The target is a YkuD domain-containing protein.

Target sequence: MLLRICLYLFLLFLPANYTTTRSSSPLIPADPAAAMSSVCRQLYADMQLDSMVDYTAFEQAITGAQAIERRNKDIITLIDFTKPSTEERLYVLDIRHKRLLFSSLVSHGKNSGGNYATSFSNKVNSYKSSLGFFVTENTYQGKNGYSLVLNGLEKGINDRAKERAIVVHGASYCSPSVAVSTGRLGRSFGCPALPPSLAKPIINTIKDGTLLYIYANDKEYLSQSTILSTGRSISPNSIIALNSLIRE

Starting minibinder sequence: MLWEYLRRAAEEFVRRDPRRGWEDPRDAVEEIAEFLDRLAAIRGKGTAEELAERLARYAAEQFDLDEEEAEALRRELVRALERYFEEER

Computed backbone of the complex, before any changes:
């Protein structure tokens, strides 16, 4: 009897968490990483992406989107190089209106691989695709037609994109007929090349300061990306903004 | 069109390249010209001489050109870009 009374009194004094004096905002989560994961899952479900877009790729894209300042935060382009070049693996996402705007083929660099891109580089003369986060800039007309300038944001990973003249453009070798007849898409010197019929509408949608993320299941990139590691330190305001989108 | 002038510079450079190391000269011309066209759109400020110097420097790294080859390309680019600015503005 006495020992049970002591246990009850001890338990009554233990839950000091009933009396926390911390400032409370009902919009600031106690566990930001769990809240971010919950918001990403809900957004992914609301956009109905589960049959098309890899969740890990989507979550990483959203993680970067919260960390990267840019002119237009509504549009995200996601390229998934875990998929073969014969499948649609470029996705244009409207996060604000929760819509998939485009799903497209996209070429990789010739030295990144055959049907699959498995090797990546930031080095000039590599003829390889780079991974990671870019912000789109201006467009121009050139030899390859309507083209889009990219700025690589990740030092040592893709920040030589401009020196390497990496742009988004249309290319006849990036077409469904080439994929069917040869068993792989044509390849670039590292540029993300698009089907000719989709190049203009995609470029017009993603130009002028939108995020572009190139995903692969690449251990070196994942270990080196400061944007992905910094973005995991999620701001409460970023979570509040995302929550307001999914509640609508 | 700027790319036509850049293509001519690439053609003369490949034709005169003392290295003679191009497996396929037509493919080399297309690859060099296409790179220069994209690069000029990204980095294309300045006089003909300033732009030619910049393009040749990046191309030297991209195509593993030595100093003699880079200077040969720069000279072809100066000629082509001066003509472009005079004719196309």
């Amino acid at each position: 009897m006495l020992l049970r009374i002591c246990l009850y009194l001890f338990l009554l004094f233990l839950p000091a968490n009933y009396t926390t004096t911390r400032s409370s905002s009902p919009l600031i989560p106690a566990d930001p990483a769990a809240a971010m994961s919950s918001v990403c899952r809900q957004l992914y479900a609301d956009m109905q992406l589960d049959s098309m877009v890899d969740y890990t790729a989507f979550e990483q894209a959203i993680t970067g989107a919260q960390a990267i300042e840019r002119r237009n935060k509504d549009i995200i382009t996601l390229i998934d190089f875990t998929k073969p070049s014969t499948e649609e693996r470029l996705y244009v996402l409207d996060i604000r209106h929760k819509r998939l705007l485009f799903s497209s083929l996209v070429s990789h660099g010739k030295n990144s691989g055959g049907n699959y891109a498995t090797s990546f580089s930031n080095k000039v003369n590599s003829y390889k695709s780079s991974l990671g986060f870019f912000v789109t800039e201006n467009t121009y007309q050139g030899k390859n037609g309507y083209s889009l300038v990219l700025n690589g944001l990740e030092k040592g990973i893709n920040d030589r994109a401009k020196e390497r003249a990496i742009v988004v453009h249309g290319a006849s070798y990036c077409s469904p007929s080439v994929a069917v007849s040869t068993g792989r898409l044509g390849r670039s010197f590292g540029c993300p090349a698009l089907p000719p019929s989709l190049a203009k509408p995609i470029i017009n949608t993603i130009k002028d300061g939108t995020l572009l993320y190139i995903y692969a299941n690449d251990k070196e990139y994942l270990s080196q990306s400061t944007i992905l590691s910094t973005g995991r330190s999620i701001s409460p305001n970023s979570i509040i903004a995302l929550n307001s989108l999914i509640r609508e | 069109m700027l790319w036509e002038y850049l293509r001519r510079a690439a053609e003369e450079f490949v034709r005169r390249d003392p290295r003679r190391g191009w497996e396929d000269p037509r493919d080399a011309v297309e690859e060099i010209a296409e790179f220069l066209d994209r690069l000029a759109a990204i980095r294309g400020k300045g006089t003909a001489e300033e732009l030619a110097e910049r393009l040749a420097r990046y191309a030297a790294e991209q195509f593993d050109l030595d100093e003699e080859e880079a200077e040969a390309l720069r000279r072809e680019l100066v000629r082509a870009l001066e003509r472009y600015f005079e004719e196309e503005r």

All structures and outcomes here are computed predictions rather than measurements, and real binding may differ.

The binder's W3 rests against target K143, while its E31 hydrogen-bonds to target Y127 and touches both that ring and F189. Does W3Y+E31Q undermine what the starting design already does well?

No, it is predicted to build on it, and this mutant becomes the working design. Y3 still meets target K143, while Q31 keeps only the contact with target F189. Nothing is visibly gained, so the contacts do not explain the improvement.

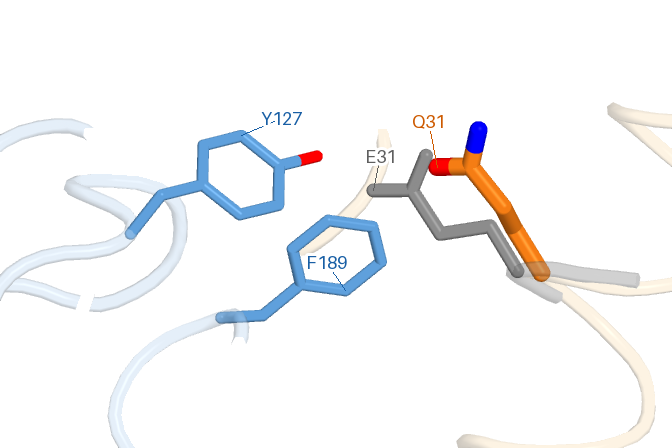
E31Q is shown beside target Y127 and F189, with the old side chain gray, the new one orange and target residues blue. The close-ups each come from a single predicted structure, whose polar contacts are dashed; some don't hold up in repeat predictions, and the text doesn't count them.

Binder Q31 lies against target F189, binder F63 grazes target Y127, and binder E30 has no lasting contact. Does E30Y+Q31M+F63K retain, exceed or fall short of the working design's binding?

It falls far short in the prediction and is set aside. No reliable bound arrangement emerges. Replacing an aromatic ring with a charge at position 63 might disturb the binder's own packing, but the three mutations cannot be separated.

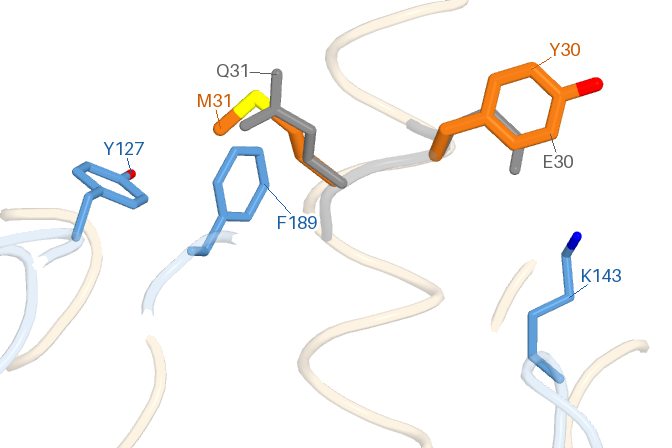
Q31M and E30Y are overlaid on the earlier pose, near target Y127, K143 and F189.

Binder E61 forms a salt bridge with target R160, touches V124 and bonds through its backbone to N125. Binder M1 meets target G142, and binder F63 brushes target Y127. Does M1L+E61D+F63Y damage the interface?

Yes, predicted binding suffers greatly, and the mutant cannot be placed with confidence. Aspartate keeps glutamate's charge but is one carbon shorter, so it may struggle to reach target R160, although either other mutation could contribute.

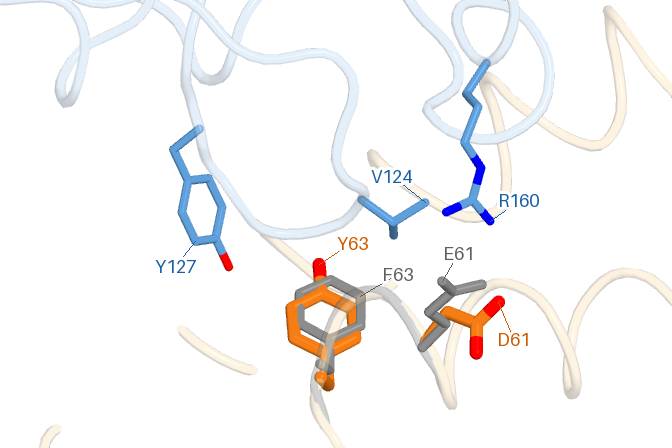
E61D and F63Y are overlaid on the earlier pose, near target V124, Y127 and R160.

Binder I42 nestles among target V149, K162, A165 and V167. Binder Y3 and D37 both touch target K143, with D37 also bonding to its backbone. Is the Y3W+D37Y+I42L mutant a weaker or stronger partner?

Much weaker, the prediction suggests, with no dependable pose to inspect. A bulky tyrosine may be unable to reproduce aspartate's short hydrogen bond, and leucine's different branching may fit the largely nonpolar patch poorly.

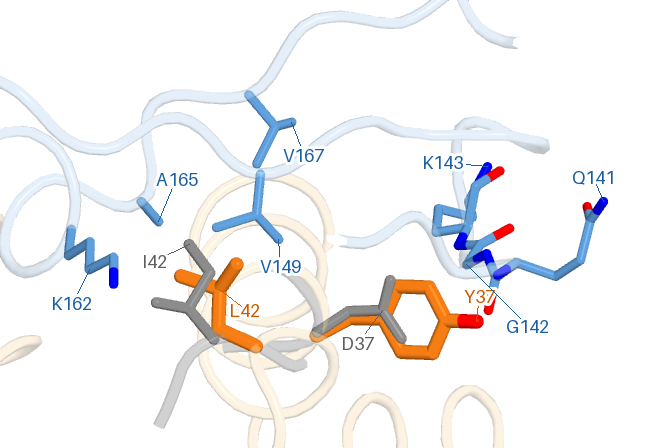
I42L and D37Y are overlaid on the earlier pose, among target G142, K143, V149, K162, A165 and V167.

Binder A41 sits against target Y140 and binder Q31 against target F189, while D17, in a binder loop, makes no steady contact. Does D17H+Q31E+A41G undermine the working design's strengths?

No, it is expected to build on them, and all three mutations carry forward. E31 regains its hydrogen bond to target Y127, G41 only skims target Y140, and H17 stays unengaged. Binder D37 picks up target G142, while binder E61 loses its backbone bond to target N125. The restored bond or the extra room at position 41 may help, but neither is tested alone.

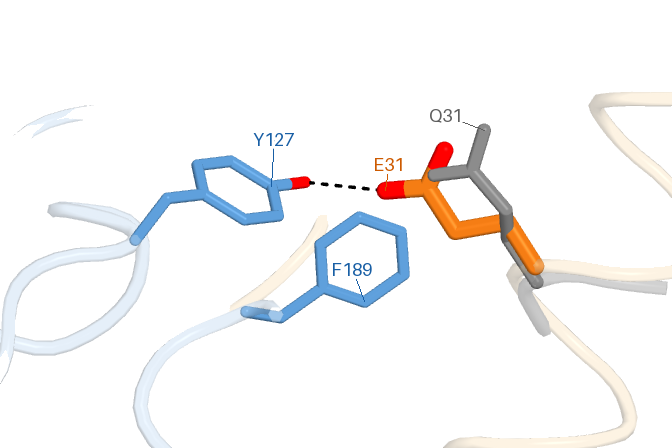
Q31E is shown with target Y127 and F189.

On the binder's second helix, E30 and G41 make only glancing contact with target K143 and Y140, respectively. Does E30L+G41M retain, exceed or fall short of the working design's binding?

It is predicted to fall short. M41 does lean on target Y140, but L30 has no steady partner, and three interactions disappear: binder E34's hydrogen bond to target N144, and the contacts of binder D37 and L39 with target G142 and A165. Methionine may gain its local contact by nudging the rest of the helix away.

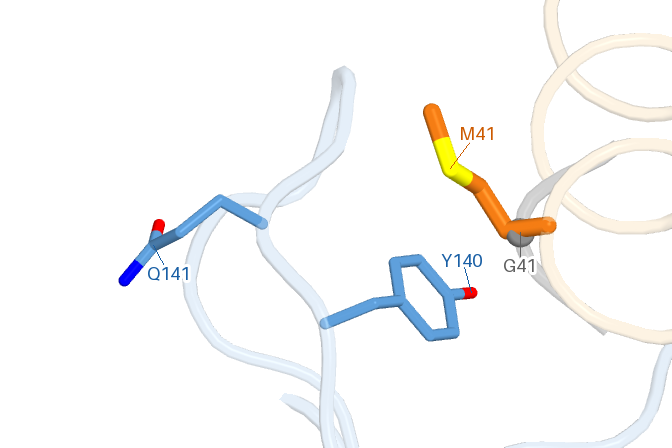
G41M is shown with target Y140 and Q141.

Q62, on the binder's third helix, lies against target V124 and N125 and hydrogen-bonds to the latter's backbone. Would Q62K damage the interface?

Yes, modelled binding suffers severely. K62 still touches target V124 and bonds to N125, but the side chain's link to that residue's backbone is gone. Binder F35 also loses target R164, and binder R38 loses target C191. The longer, charged lysine seems a poor substitute for a neutral amide here, with effects reaching the neighboring helix.

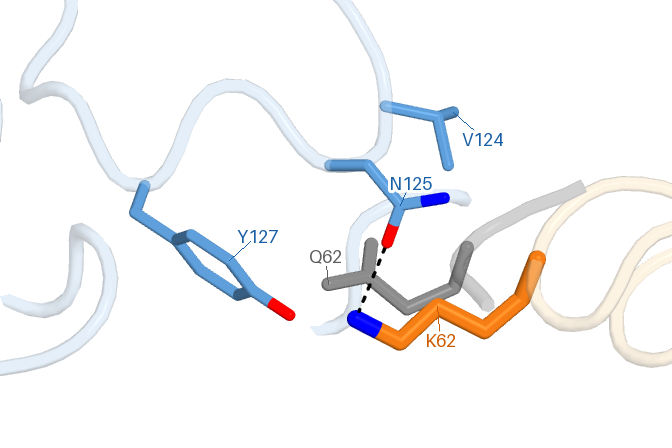
Q62K is shown with target V124, N125 and Y127.

E88, on the binder's fourth helix, has no lasting contact with the target. Is the E88Q mutant a weaker or stronger partner?

Apparently neither, as predicted binding is about the same, and the working design keeps E88. Q88 is equally uninvolved, which probably explains why removing this charge matters so little.

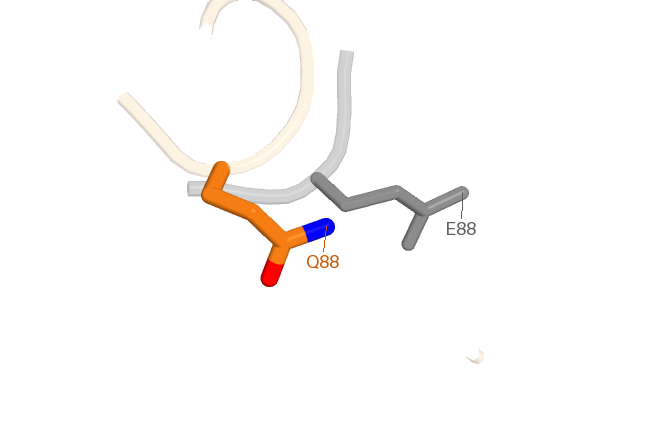
E88Q is shown with no target residue near enough to draw.

Binder E31 bonds to target Y127 and touches F189, binder Y58 rests on target E163, and binder E71 has no regular target partner. Does E31M+Y58E+E71R undermine what the working design does well?

Yes, it is predicted to undermine it badly, leaving no trustworthy pose. Methionine cannot replace the carboxylate's hydrogen bond, and E58 would put a negative charge beside target E163. Both are plausible causes, though neither is isolated.

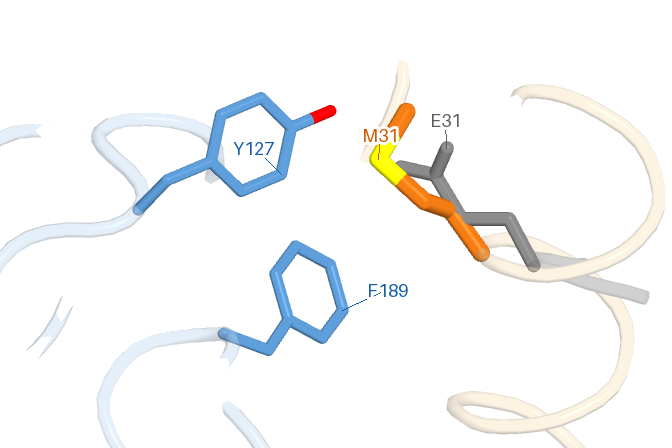
E31M is shown with target Y127 and F189.

Binder Y3 touches target K143, while binder D37 fits against target G142 and K143 and bonds to the latter's backbone. Does Y3W+D37Y retain, exceed or fall short of the working design's binding?

Its computed binding falls far short, and its placement is uncertain. This pair is thus harmful even without I42L. Since the starting design docks with W3, suspicion falls mainly on tyrosine at position 37, which may be too large to sit so near the target's backbone.

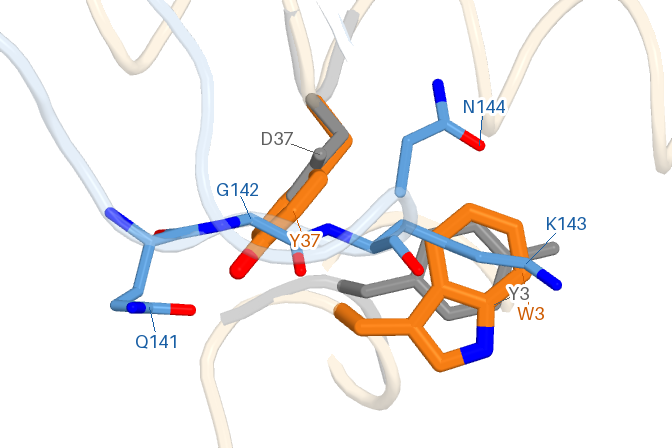
D37Y and Y3W are overlaid on the earlier pose, near target Q141, G142, K143 and N144.

R43, on the binder's second helix, only brushes target K162 and E163. Would R43Y damage the interface?

No, it is predicted to benefit binding, and Y43 joins the working design. The tyrosine settles against both target residues and hydrogen-bonds to the backbone of E163. Its rigid ring probably gives their carbon chains a better surface than flexible arginine does, and it removes a positive charge near target K162.

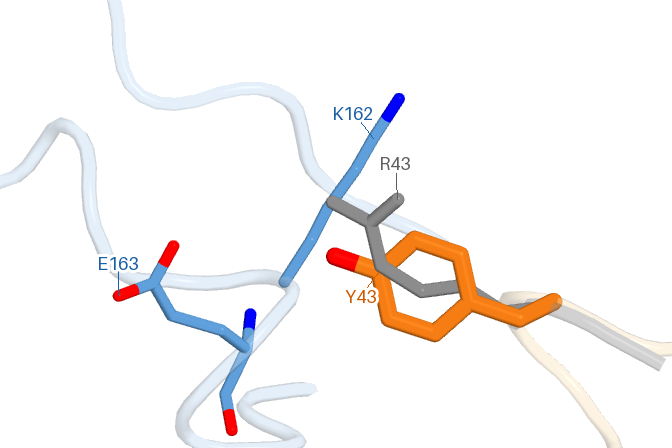
R43Y is shown with target K162 and E163.

Binder F35 covers target R164 and A165. Binder Q62 touches target V124 and N125, and now hydrogen-bonds with both N125 and Y127. Is the F35L+Q62K mutant a weaker or stronger partner?

Far weaker, it appears from the prediction. L35 scarcely reaches target A165, and K62 lacks glutamine's bonds to target Y127 and the N125 backbone. Binder E31 loses target F189, and binder R38 loses target V167 and C191. Q62K is already very costly alone, so the smaller leucine's share is unclear.

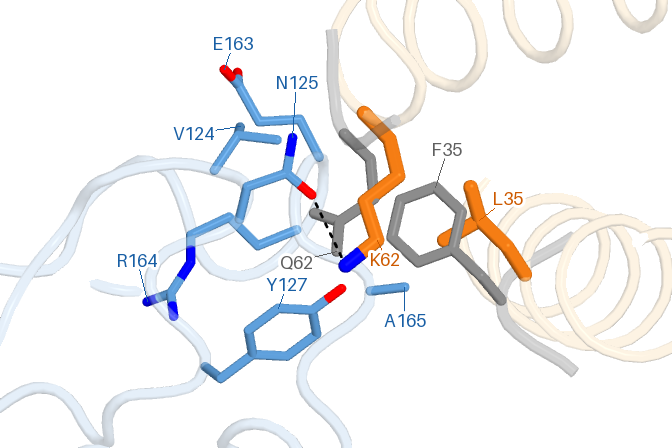
Q62K and F35L are shown with target V124, N125, Y127, E163, R164 and A165.

Binder G41 lightly touches target Y140 and V149, binder Y43 engages target K162 and E163, and binder Q62 meets target V124, N125 and Y127. Does G41E+Y43E+Q62N undermine the working design?

Yes, it is expected to undermine it heavily, and no convincing complex forms. E41 may crowd a tight spot, E43 may repel target E163, and N62 may be too short for glutamine's bonds. Any of these could be responsible.

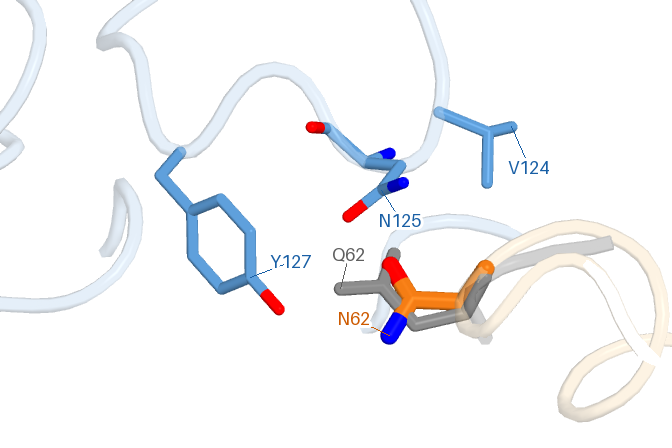
Q62N is overlaid on the earlier pose, near target V124, N125 and Y127.

Binder D37 lies along target G142 and K143, hydrogen-bonding to the K143 backbone. Does D37M retain, exceed or fall short of the working design's binding?

It is predicted to fall short by a wide margin. M37 keeps only the contact with target G142. This single mutation suggests that the site needs a polar partner for the target's backbone, a role methionine fills poorly.

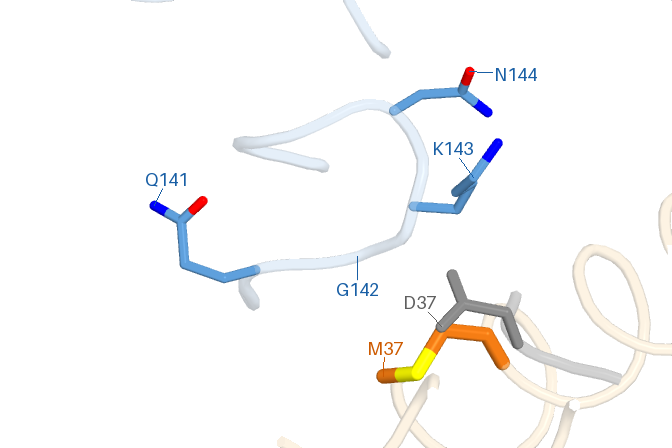
D37M is shown with target Q141, G142, K143 and N144.

Binder G41, which has no side chain, makes only faint contact with target Y140 and V149. Does G41V damage the interface?

Yes, binding is expected to suffer greatly, and the mutant finds no reliable pose. Valine branches close to the backbone, so it may hold the helix off the target, and it is also a mediocre helix former. Together with the methionine and glutamate mutants, this suggests there is little room here.

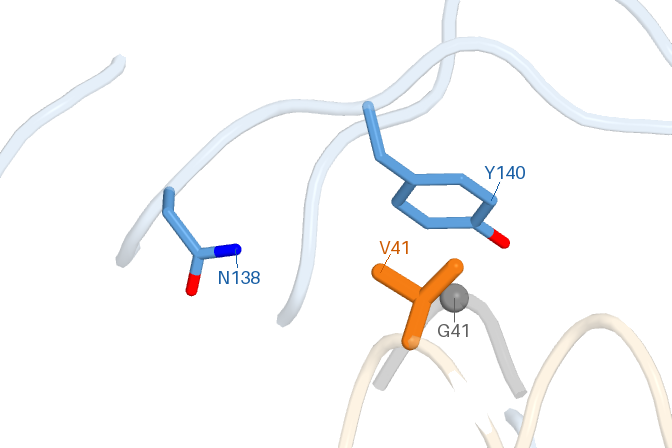
G41V is shown with target N138 and Y140.

Binder M1 now touches target K143, while binder Y43 rests against target K162 and E163 and bonds to the latter's backbone. Is the M1L+Y43R mutant a weaker or stronger partner?

Weaker, according to the prediction. L1 makes no steady contact, and R43 keeps only target K162. Losing the interactions with target E163 mirrors the earlier gain from R43Y, although M1L may add to the cost.

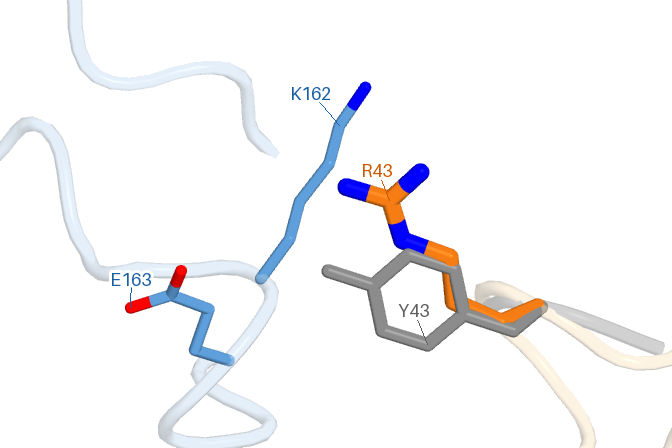
Y43R is shown with target K162 and E163.

Binder D37 brings a negative charge to its contacts with target G142 and K143, including the backbone hydrogen bond. Does D37N undermine what the working design does well?

Yes, it is predicted to undermine it, though less than D37M does. N37 preserves the hydrogen bond but no longer sits snugly against either target residue. The bond alone seems insufficient, and aspartate's charge may help draw the binder toward the lysine.

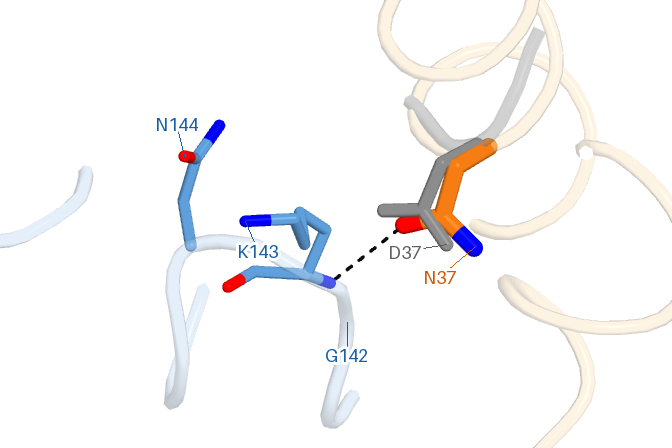
D37N is shown with target G142, K143 and N144.

Binder R38 hydrogen-bonds to the backbone of target A165 and stretches across A165, V167 and C191. Does R38H retain, exceed or fall short of the working design's binding?

Its modelled binding falls short, so R38 stays. H38 keeps most of those interactions and adds a hydrogen bond to target N144, but no longer reaches C191. Arginine's length, or perhaps its charge, seems worth more than the added bond.

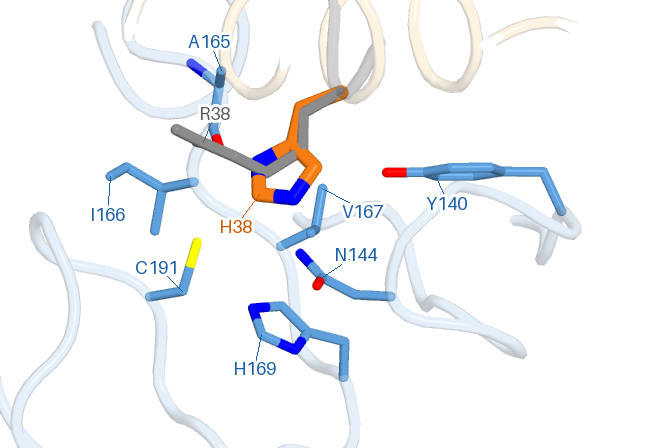
R38H is shown with target residues including N144, A165, V167 and C191.

The best design overall carries W3Y+D17H+A41G+R43Y, with position 31 back at its original glutamate. It is predicted to bind far better than the starting design, and its interface is modelled with confidence.

Final sequence: MLYEYLRRAAEEFVRRHPRRGWEDPRDAVEEIAEFLDRLAGIYGKGTAEELAERLARYAAEQFDLDEEEAEALRRELVRALERYFEEER

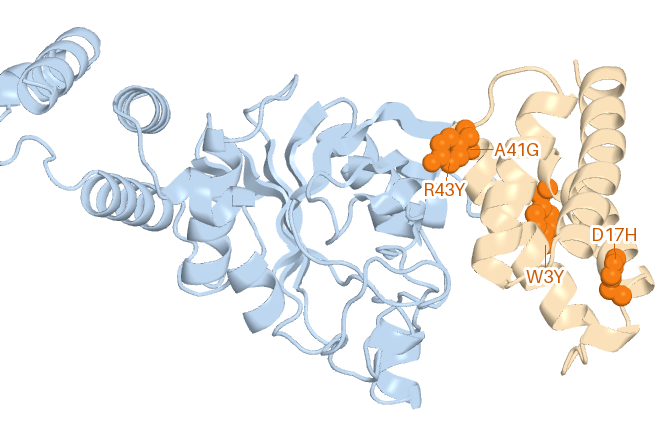
The whole final complex is shown with the target pale blue, the binder pale orange and side chains that differ from the start as orange spheres.

The predictions favor a binder whose second helix lies close to the target and hydrogen-bonds to its backbone. Single mutations support a short, acidic D37 at target K143, a long R38 spanning target A165 to C191, and an aromatic Y43 against target K162 and E163. On the third helix, they support the neutral amide of Q62 at target N125. Binder position 41 appears best kept tiny, with glycine in the best design.

The evidence is less direct for binder E31 at target Y127, aromatic F35 at target R164, nonpolar I42 by target V149 and V167, Y58 at target E163, and acidic E61 opposite target R160, since these change only alongside other mutations. Glutamine is also tolerated at binder position 31, and the separate value of binder Y3 and H17 is unknown.

The predictions disfavor bulk at binder position 41, large or uncharged replacements at 37, histidine at 38 and lysine at 62, and possibly acidic side chains facing target E163. A new local contact is not expected to help when it costs the interactions that seat the rest of the helix.